The target is the LexA repressor DNA-binding domain-containing protein from Kaistia.

Target sequence: MMHRCPCCQHEFADPEPPVGLTRVQARVLRVIKDLIAKRGFSPSYAEICAAAGMPSRSSINRVVCALHERGFINFHPGRARSISIVQQRAAA

Starting antibody Fv, numbered sequentially along each chain: VH: QVQLQQSGAELVKPGASVKLSCKASGYTFTDDSMQWVKQRPGQGLEWIGEIFPKYGLINYNQKFKGKATLTVDTSSSTAYMQLSSLTSEDSAVYYCANITPYSAYWGQGTTLTVSS VL: DVVMTQTPLSLPVSLGDQASISCRSSQSLLNNQGNTYLHWYLQKPGQSPKLLIYKVSNRASGVPDRFSGSGSGTDFTLKISRVEAEDLGVYFCSQIGLSPPTFGGGTKLEIK

Predicted structure:
Amino acid sequence: MMHRCPCCQHEFADPEPPVGLTRVQARVLRVIKDLIAKRGFSPSYAEICAAAGMPSRSSINRVVCALHERGFINFHPGRARSISIVQQRAAA
Amino acid sequence: QVQLQQSGAELVKPGASVKLSCKASGYTFTDDSMQWVKQRPGQGLEWIGEIFPKYGLINYNQKFKGKATLTVDTSSSTAYMQLSSLTSEDSAVYYCANITPYSAYWGQGTTLTVSS
Amino acid sequence: DVVMTQTPLSLPVSLGDQASISCRSSQSLLNNQGNTYLHWYLQKPGQSPKLLIYKVSNRASGVPDRFSGSGSGTDFTLKISRVEAEDLGVYFCSQIGLSPPTFGGGTKLEIK
Repeated sequence: MMHRCPCCQHEFADPEPPVGLTRVQARVLRVIKDLIAKRGFSPSYAEICAAAGMPSRSSINRVVCALHERGFINFHPGRARSISIVQQRAAA
Repeated sequence: QVQLQQSGAELVKPGASVKLSCKASGYTFTDDSMQWVKQRPGQGLEWIGEIFPKYGLINYNQKFKGKATLTVDTSSSTAYMQLSSLTSEDSAVYYCANITPYSAYWGQGTTLTVSS
Repeated sequence: DVVMTQTPLSLPVSLGDQASISCRSSQSLLNNQGNTYLHWYLQKPGQSPKLLIYKVSNRASGVPDRFSGSGSGTDFTLKISRVEAEDLGVYFCSQIGLSPPTFGGGTKLEIK
């Protein structure tokens, strides 16, 4: 089933998303969480591109919108380094 | 315990370059960023930049772009900072540091003197 | 960049006095995660900075309870309830939650 990001209009399909995330979305979320935990501030999109091995900034926009739509992050579209993690109390 | 051991004092001429080192132990070198900070006599502290070996990320303070170049050697757990086109304004103590939201560890500092 | 302004620049005290150091930021340090990563350091003569307080009010390991931090938003304070000779040096506030990290200009604690 094709998935459309409501923020960027890209359509994409992934082989098998874990827990409602695509493999790319999960990798990007893990990178974002790790960088915030270790440095105390949001990564830039350029840093996410480099750390997650993403091909372009438009790919990052699509993934960030998808993570936001699914309730994993918040961000401010007009501000650099504005990503925050939605605190989710998952069972251990 | 975390230890950051920095290279010894340097005396260099204007226009030269210098490469400072910082050897880390007591933690997994690639797990955290290594940061660099400048302190001139009678001045505050200035964050130069960071290198995050796990991701190959380098983030510079805009003020130090073109002046500082950060690299690492993960096999020896050593971070490096090269300073280029040295002037008297580069005379300072330079620290490597591992600063996180919950902790901070600093090297002992390397004194750089740029003198004609 | 976030400017961190400390007052006073120099603070002469007698042993046993309370000392209070102010740090003011040019913008709120409350980050988009709801945290405030304001740290306090002491740099003793001839030494590198040592972390005293992290996240406004939490003492680092091994820091005596006579040190306390408080504040929110743009205004922060470090207090020493009873100054001892070992406390002399330069105190810095620092923020790391807004890139780039920035430091206050320092406050020199001097024993009269």

Every structure and outcome here comes from a computational prediction, and none has been measured at the bench.

The first trial changes the binder by H:L57G, with no net effect on predicted binding. (H: and L: mark the heavy and light chains; residues without a prefix are the target's.) The leucine, in CDR-H2, lies against L35 and E47, whereas glycine only grazes A50. The binder also docks differently, so we cannot conclude that the leucine does nothing in the original arrangement. The starting design remains the parent sequence, the best so far and the one on which the next change is made.

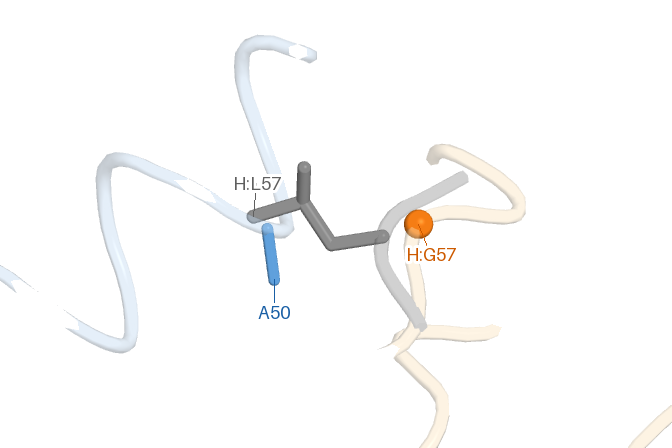
H:L57G near target A50, with the old binder laid onto the new pose; in close-ups the old side chain is gray, the new one orange and the target's residues blue. Throughout, dashed lines are the polar contacts of just the one model drawn; the text goes by what most predictions agree on, which may be fewer bonds.

For H:D32N, the call is that predicted binding goes up. This CDR-H1 residue only brushes K38, as either aspartate or asparagine, so its own contacts do not explain the gain. Elsewhere, H:S33 now meets R39, H:T100 meets K38 and L:P101 meets F41, while H:P101 lets go of R39. Removing the charge may let the surrounding loops settle better. H:D32N joins the parent sequence.

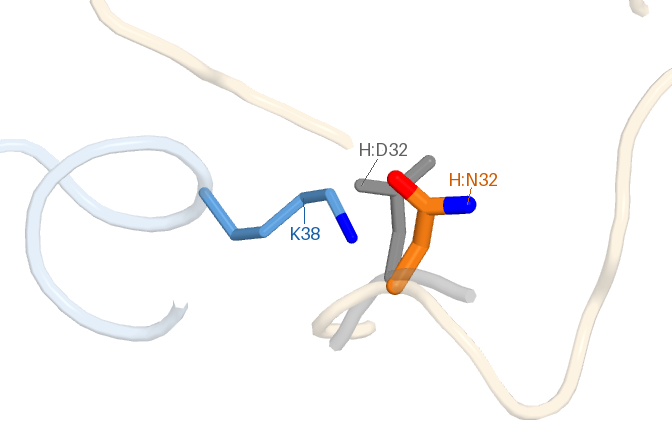
H:D32N beside target K38.

With H:Y55F, the direction of computed binding is steeply downward. The CDR-H2 tyrosine rests against D34, L35 and A51 and hydrogen-bonds to D34. Phenylalanine keeps the ring and lacks only the hydroxyl, yet the binder can no longer be placed reliably. That suggests the bond to the carboxylate of D34 is an important anchor, and the tyrosine stays.

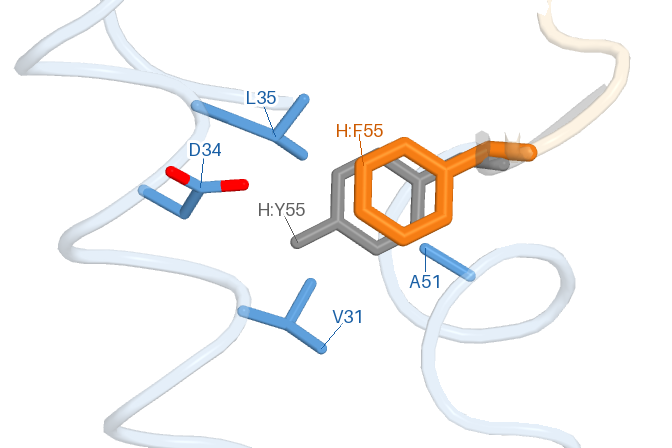
H:Y55F laid onto the earlier design's pose, with target V31, D34, L35 and A51.

L:Q33N leaves the binder's modelled hold on the target tighter than that of the parent sequence. In CDR-L1, either amide lies against I85 and hydrogen-bonds to its backbone. With the shorter one, L:N32 gains contact with N74 and H:N59 bonds to E47, although H:S33 and H:F52 ease off R39. Making the same backbone bond with one less methylene may draw the loop closer and adjust how the whole Fv sits. The change is carried forward.

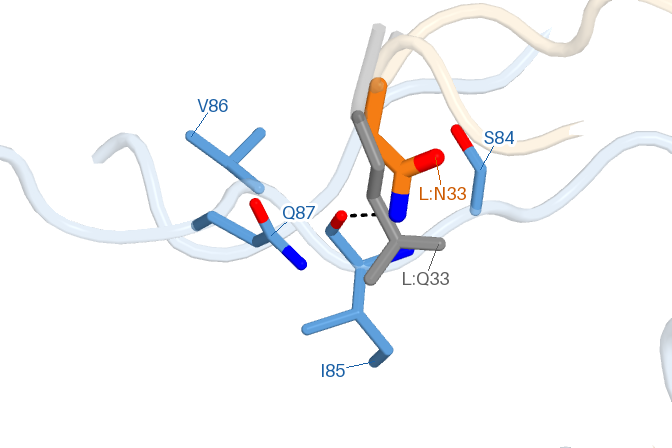
L:Q33N with target S84, I85, V86 and Q87.

When H:E50Y is introduced, the predicted complex is about as tight as before. The CDR-H2 glutamate forms a salt bridge with R39 but also sits near the negative charge of E47. Tyrosine hydrogen-bonds to both and leans on R39 and F41; meanwhile L:S99 reaches R81 and H:N59 loses its bond to that arginine. The new contacts and the relief of repulsion seem to offset the losses, and the parent sequence keeps glutamate.

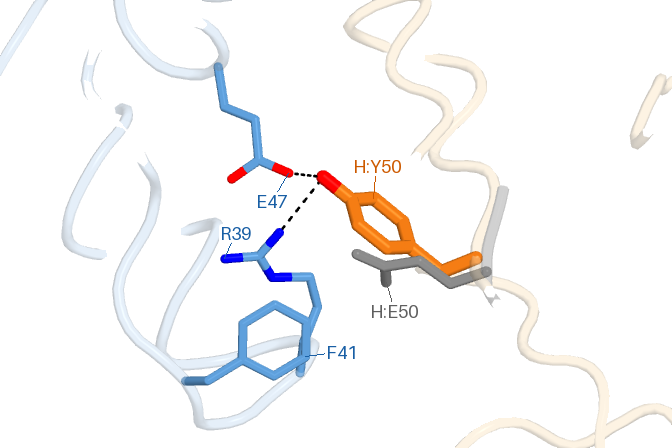
H:E50Y among target R39, F41 and E47.

H:Y55R makes predicted binding much weaker. Arginine could in principle pair with D34, but no dependable docking emerges. A long, flexible cation is probably a poor substitute for a rigid ring that covers L35 and A51 while aiming a hydroxyl at D34. The change is dropped.

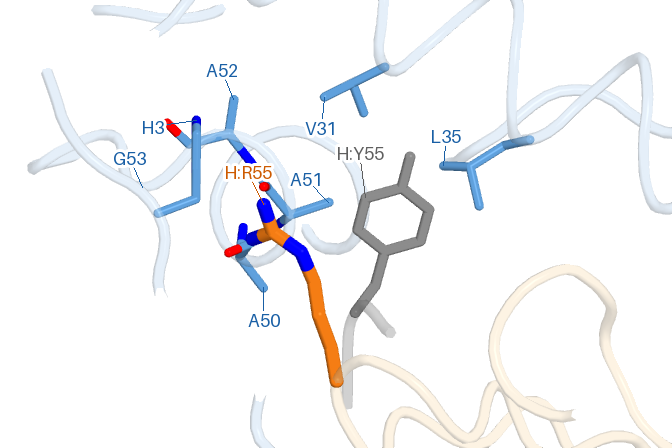
H:Y55R laid onto the earlier design's pose, near target residues including V31, L35, A50 and A51.

The binder is next changed by H:Y55E, and what follows is a severe impairment of computed binding. Again the placement is too uncertain to read contacts from. In the parent's arrangement, glutamate would bring a negative charge toward D34 and remove the aromatic surface from L35 and A51, either of which could hurt. Tyrosine is retained.

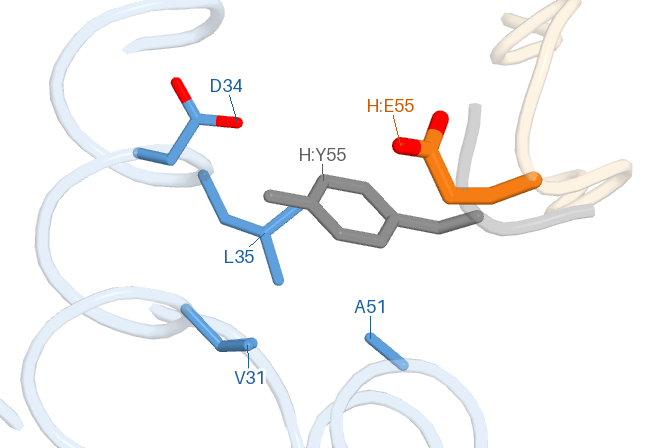
H:Y55E laid onto the earlier design's pose, with target V31, D34, L35 and A51.

The call for H:F52L is that modelled binding goes down. This CDR-H2 phenylalanine spans L35 and K38, whereas leucine reaches only K38. The contacts of H:W47 with F41, H:N59 with R81 and H:T100 with K38 also go, and H:K54 comes near the like charge of K38. A new bond from L:N32 to the backbone of S82 does not make up for this. The broad ring seems to seat the loop against the target helix, and it stays.

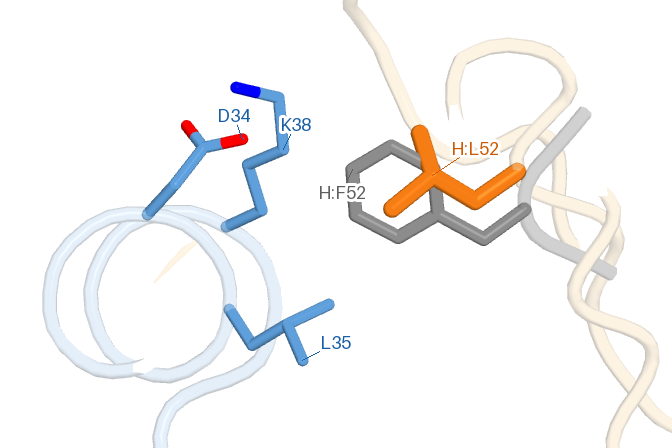
H:F52L with target D34, L35 and K38.

For H:I99V, predicted binding moves in neither direction. Isoleucine and valine at this CDR-H3 position both make only glancing contact with K38 and R39, so trimming one carbon presumably takes little from the interface. The parent sequence is unchanged.

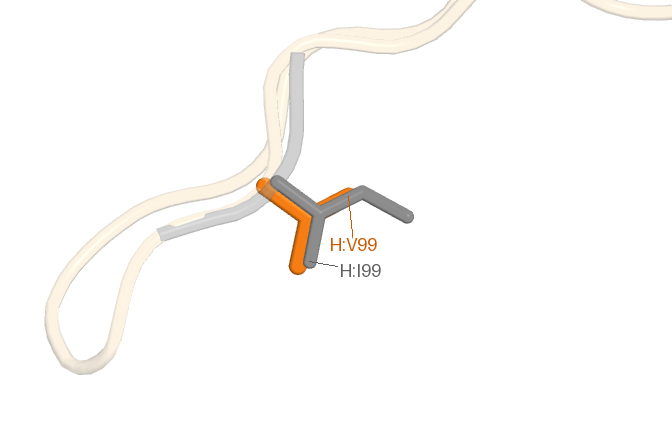
H:I99V, with no target residue close enough to be drawn.

L:L98P leaves the computed hold on the target looser. Both leucine and proline sit at the fringe of F41, and the contacts do not account for the loss. Proline restricts the backbone and removes an amide hydrogen, so it may disturb the shape of CDR-L3. Leucine is kept.

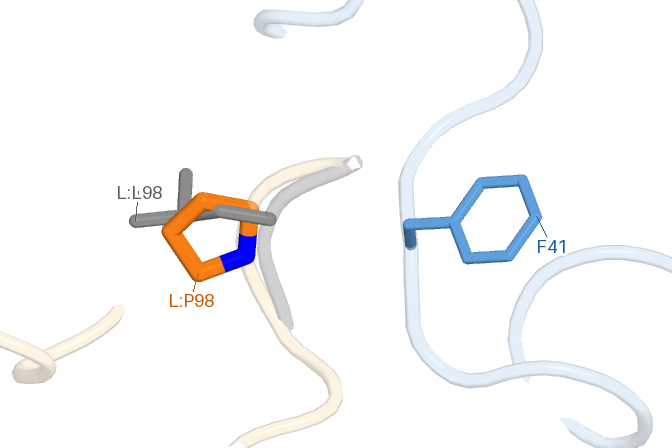
L:L98P near target F41.

When L:I96D is introduced, the complex is predicted to be far weaker. The CDR-L3 isoleucine fits against G40, and its backbone hydrogen-bonds to the backbone of F41. Aspartate keeps neither interaction and merely skims F41. Across the interface, H:W47 loses F41, H:L57 loses L35 and H:N59 loses its bond to R81. A carboxylate is costly to strip of water, and placing one here probably pushes the target loop out of its seat. The change is not kept.

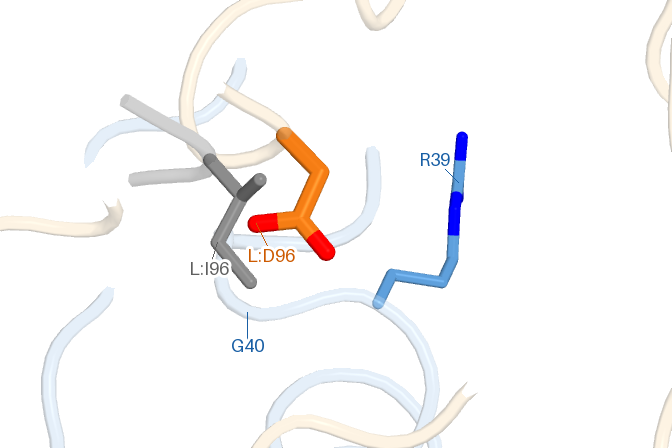
L:I96D with target R39 and G40.

L:Y37G makes no real difference to expected binding. The CDR-L1 tyrosine touches G40, and glycine has no lasting contact with the target. Even a large aromatic residue at the interface can apparently contribute little. With nothing gained, the parent sequence keeps it.

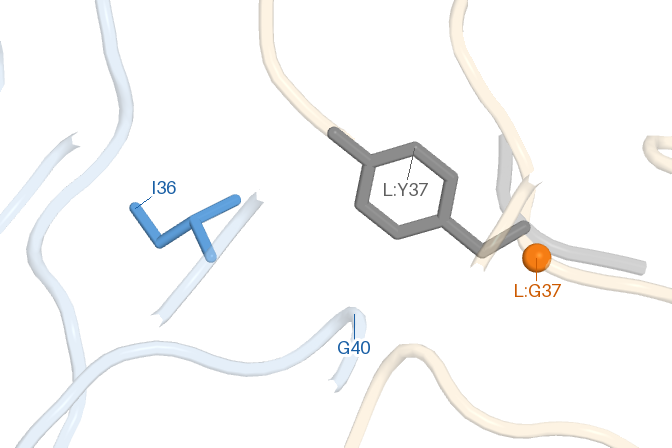
L:Y37G with target I36 and G40.

Changing the binder by L:S99F brings an enhancement of predicted binding. Serine in CDR-L3 contacts F41 alone, while phenylalanine lies against both F41 and R81. A ring is a natural partner for an aromatic neighbour and for the flat, charged end of an arginine, which may explain the gain. In the heavy chain, H:S33 and H:F52 regain R39, and H:E50 now touches F41. L:S99F enters the parent sequence.

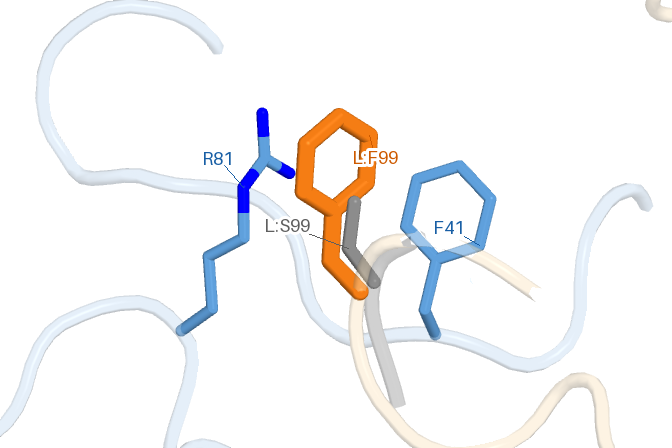
L:S99F with target F41 and R81.

For H:K54Y, the computed call is that binding is down. The CDR-H2 lysine makes a salt bridge with D34, whereas tyrosine finds no stable partner. H:P101 picks up a contact with A37, but that apparently cannot replace the charge pair. Lysine stays.

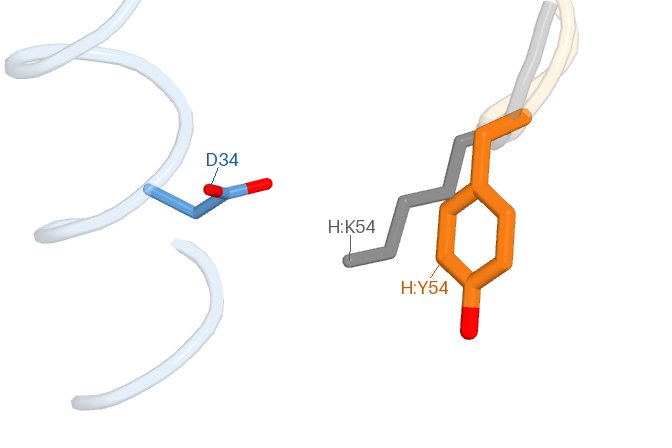
H:K54Y beside target D34.

With L:N32I, the trend in modelled binding is flat. The CDR-L1 asparagine rests on N74 and hydrogen-bonds to the target's H76; isoleucine keeps the packing but cannot make the bond. Its neighbour L:N33 gains hydrogen bonds to N74 and S84 and a contact with V86, which plausibly compensates. The change is not carried forward.

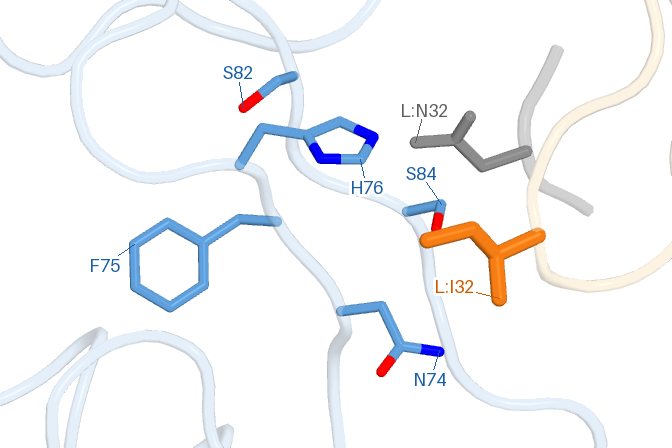
L:N32I with target N74, F75, H76, S82 and S84.

H:Y55L leaves the predicted hold far looser than that of the parent sequence, with no trustworthy placement of the binder. Leucine could offer nonpolar surface to L35 and A51, but its side chain cannot hydrogen-bond to D34. Taken with phenylalanine, arginine and glutamate, this suggests that the site needs a hydroxyl held just where tyrosine holds it. The tyrosine remains.

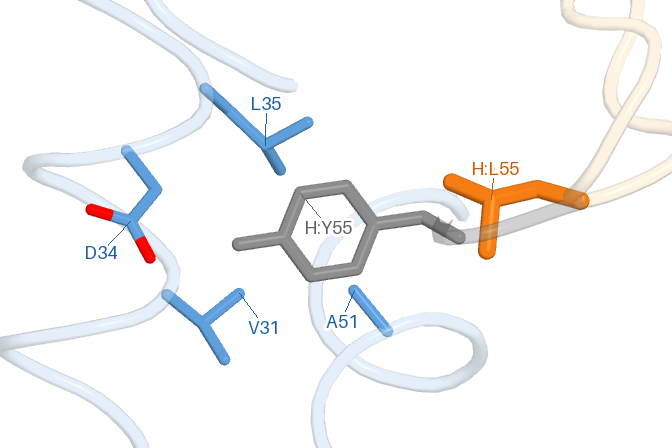
H:Y55L with target V31, D34, L35 and A51.

When H:N32F is introduced, the modelled complex is neither clearly tighter nor weaker. The ring makes fuller contact with K38 than asparagine does, while H:E50 loses touch with F41. Since two very different neutral residues fare alike, the earlier gain here may owe more to removing aspartate than to anything special about asparagine. The parent sequence keeps H:N32.

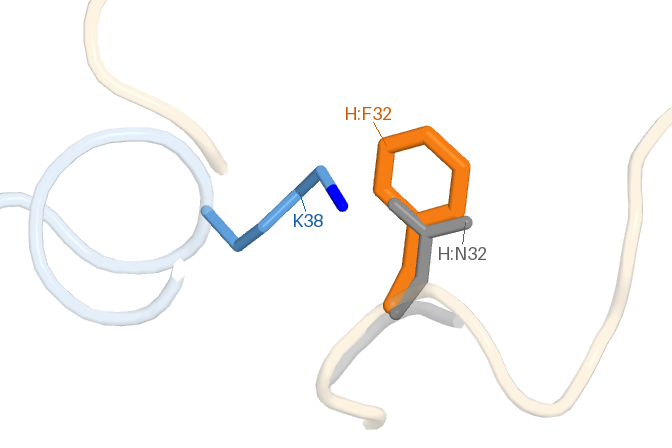
H:N32F beside target K38.

H:F52R makes computed binding far weaker. In the parent sequence, the ring lies across L35, K38 and R39; with arginine, the prediction settles on no convincing complex. A positive charge would probably be repelled by K38 and R39, and the loss seen with leucine suggests that the ring's shape matters too. Phenylalanine is retained.

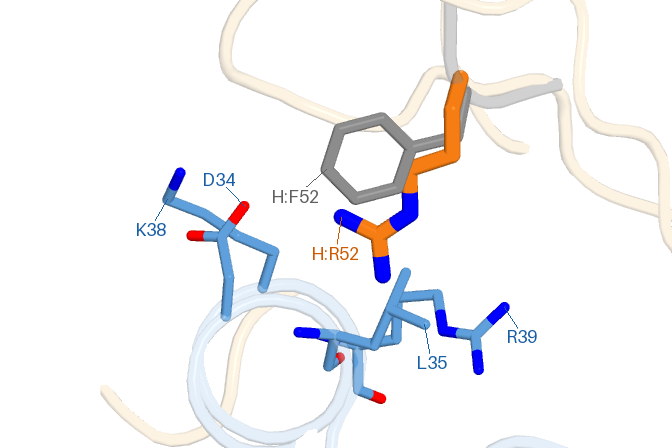
H:F52R laid onto the earlier design's pose, with target D34, L35, K38 and R39.

The best design overall carries H:D32N, L:Q33N and L:S99F. It is predicted to bind far better than the starting design, and its interface is modelled with confidence.

Final sequence: VH: QVQLQQSGAELVKPGASVKLSCKASGYTFTDNSMQWVKQRPGQGLEWIGEIFPKYGLINYNQKFKGKATLTVDTSSSTAYMQLSSLTSEDSAVYYCANITPYSAYWGQGTTLTVSS VL: DVVMTQTPLSLPVSLGDQASISCRSSQSLLNNNGNTYLHWYLQKPGQSPKLLIYKVSNRASGVPDRFSGSGSGTDFTLKISRVEAEDLGVYFCSQIGLFPPTFGGGTKLEIK

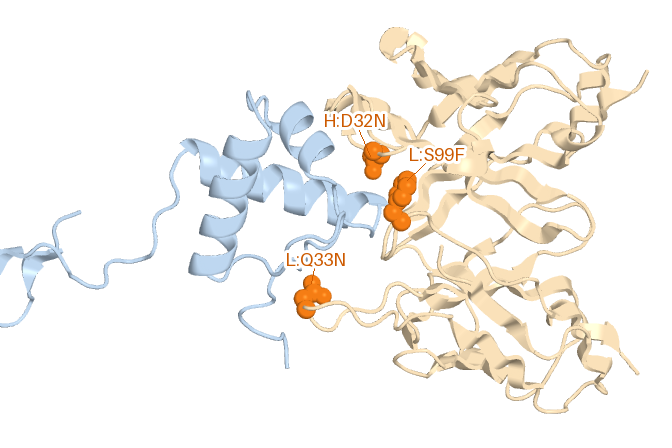
The whole final complex, with the target pale blue, the binder pale orange and the side chains that differ from the start shown as orange spheres.

The predictions favor a binder that grips the target's helical stretch from D34 to R39 with CDR-H2. That calls for tyrosine at H:55, bonding to D34 and covering L35 and A51; phenylalanine at H:52, lying across L35, K38 and R39; and a positive lysine at H:54, paired with D34. At H:50, either glutamate or tyrosine can engage R39, and nearby H:32 appears to do better neutral than acidic.

At the adjoining G40 and F41 loop, the models favor nonpolar partners from CDR-L3: isoleucine at L:96, with its backbone bond to F41, and an aromatic ring at L:99 that reaches both F41 and R81. For the backbone of I85, they prefer the shorter amide, asparagine, at L:33. The substitutions tried at H:99, L:32 and L:37 are tolerated without benefit, as is glycine at H:57, though with a different docking.

The changes to avoid, by these predictions, are above all replacing H:Y55, even with phenylalanine, and putting arginine at H:52 or aspartate at L:96. Leucine at H:52, loss of the salt bridge at H:54 and proline at L:98 carry smaller but clear costs in expected binding.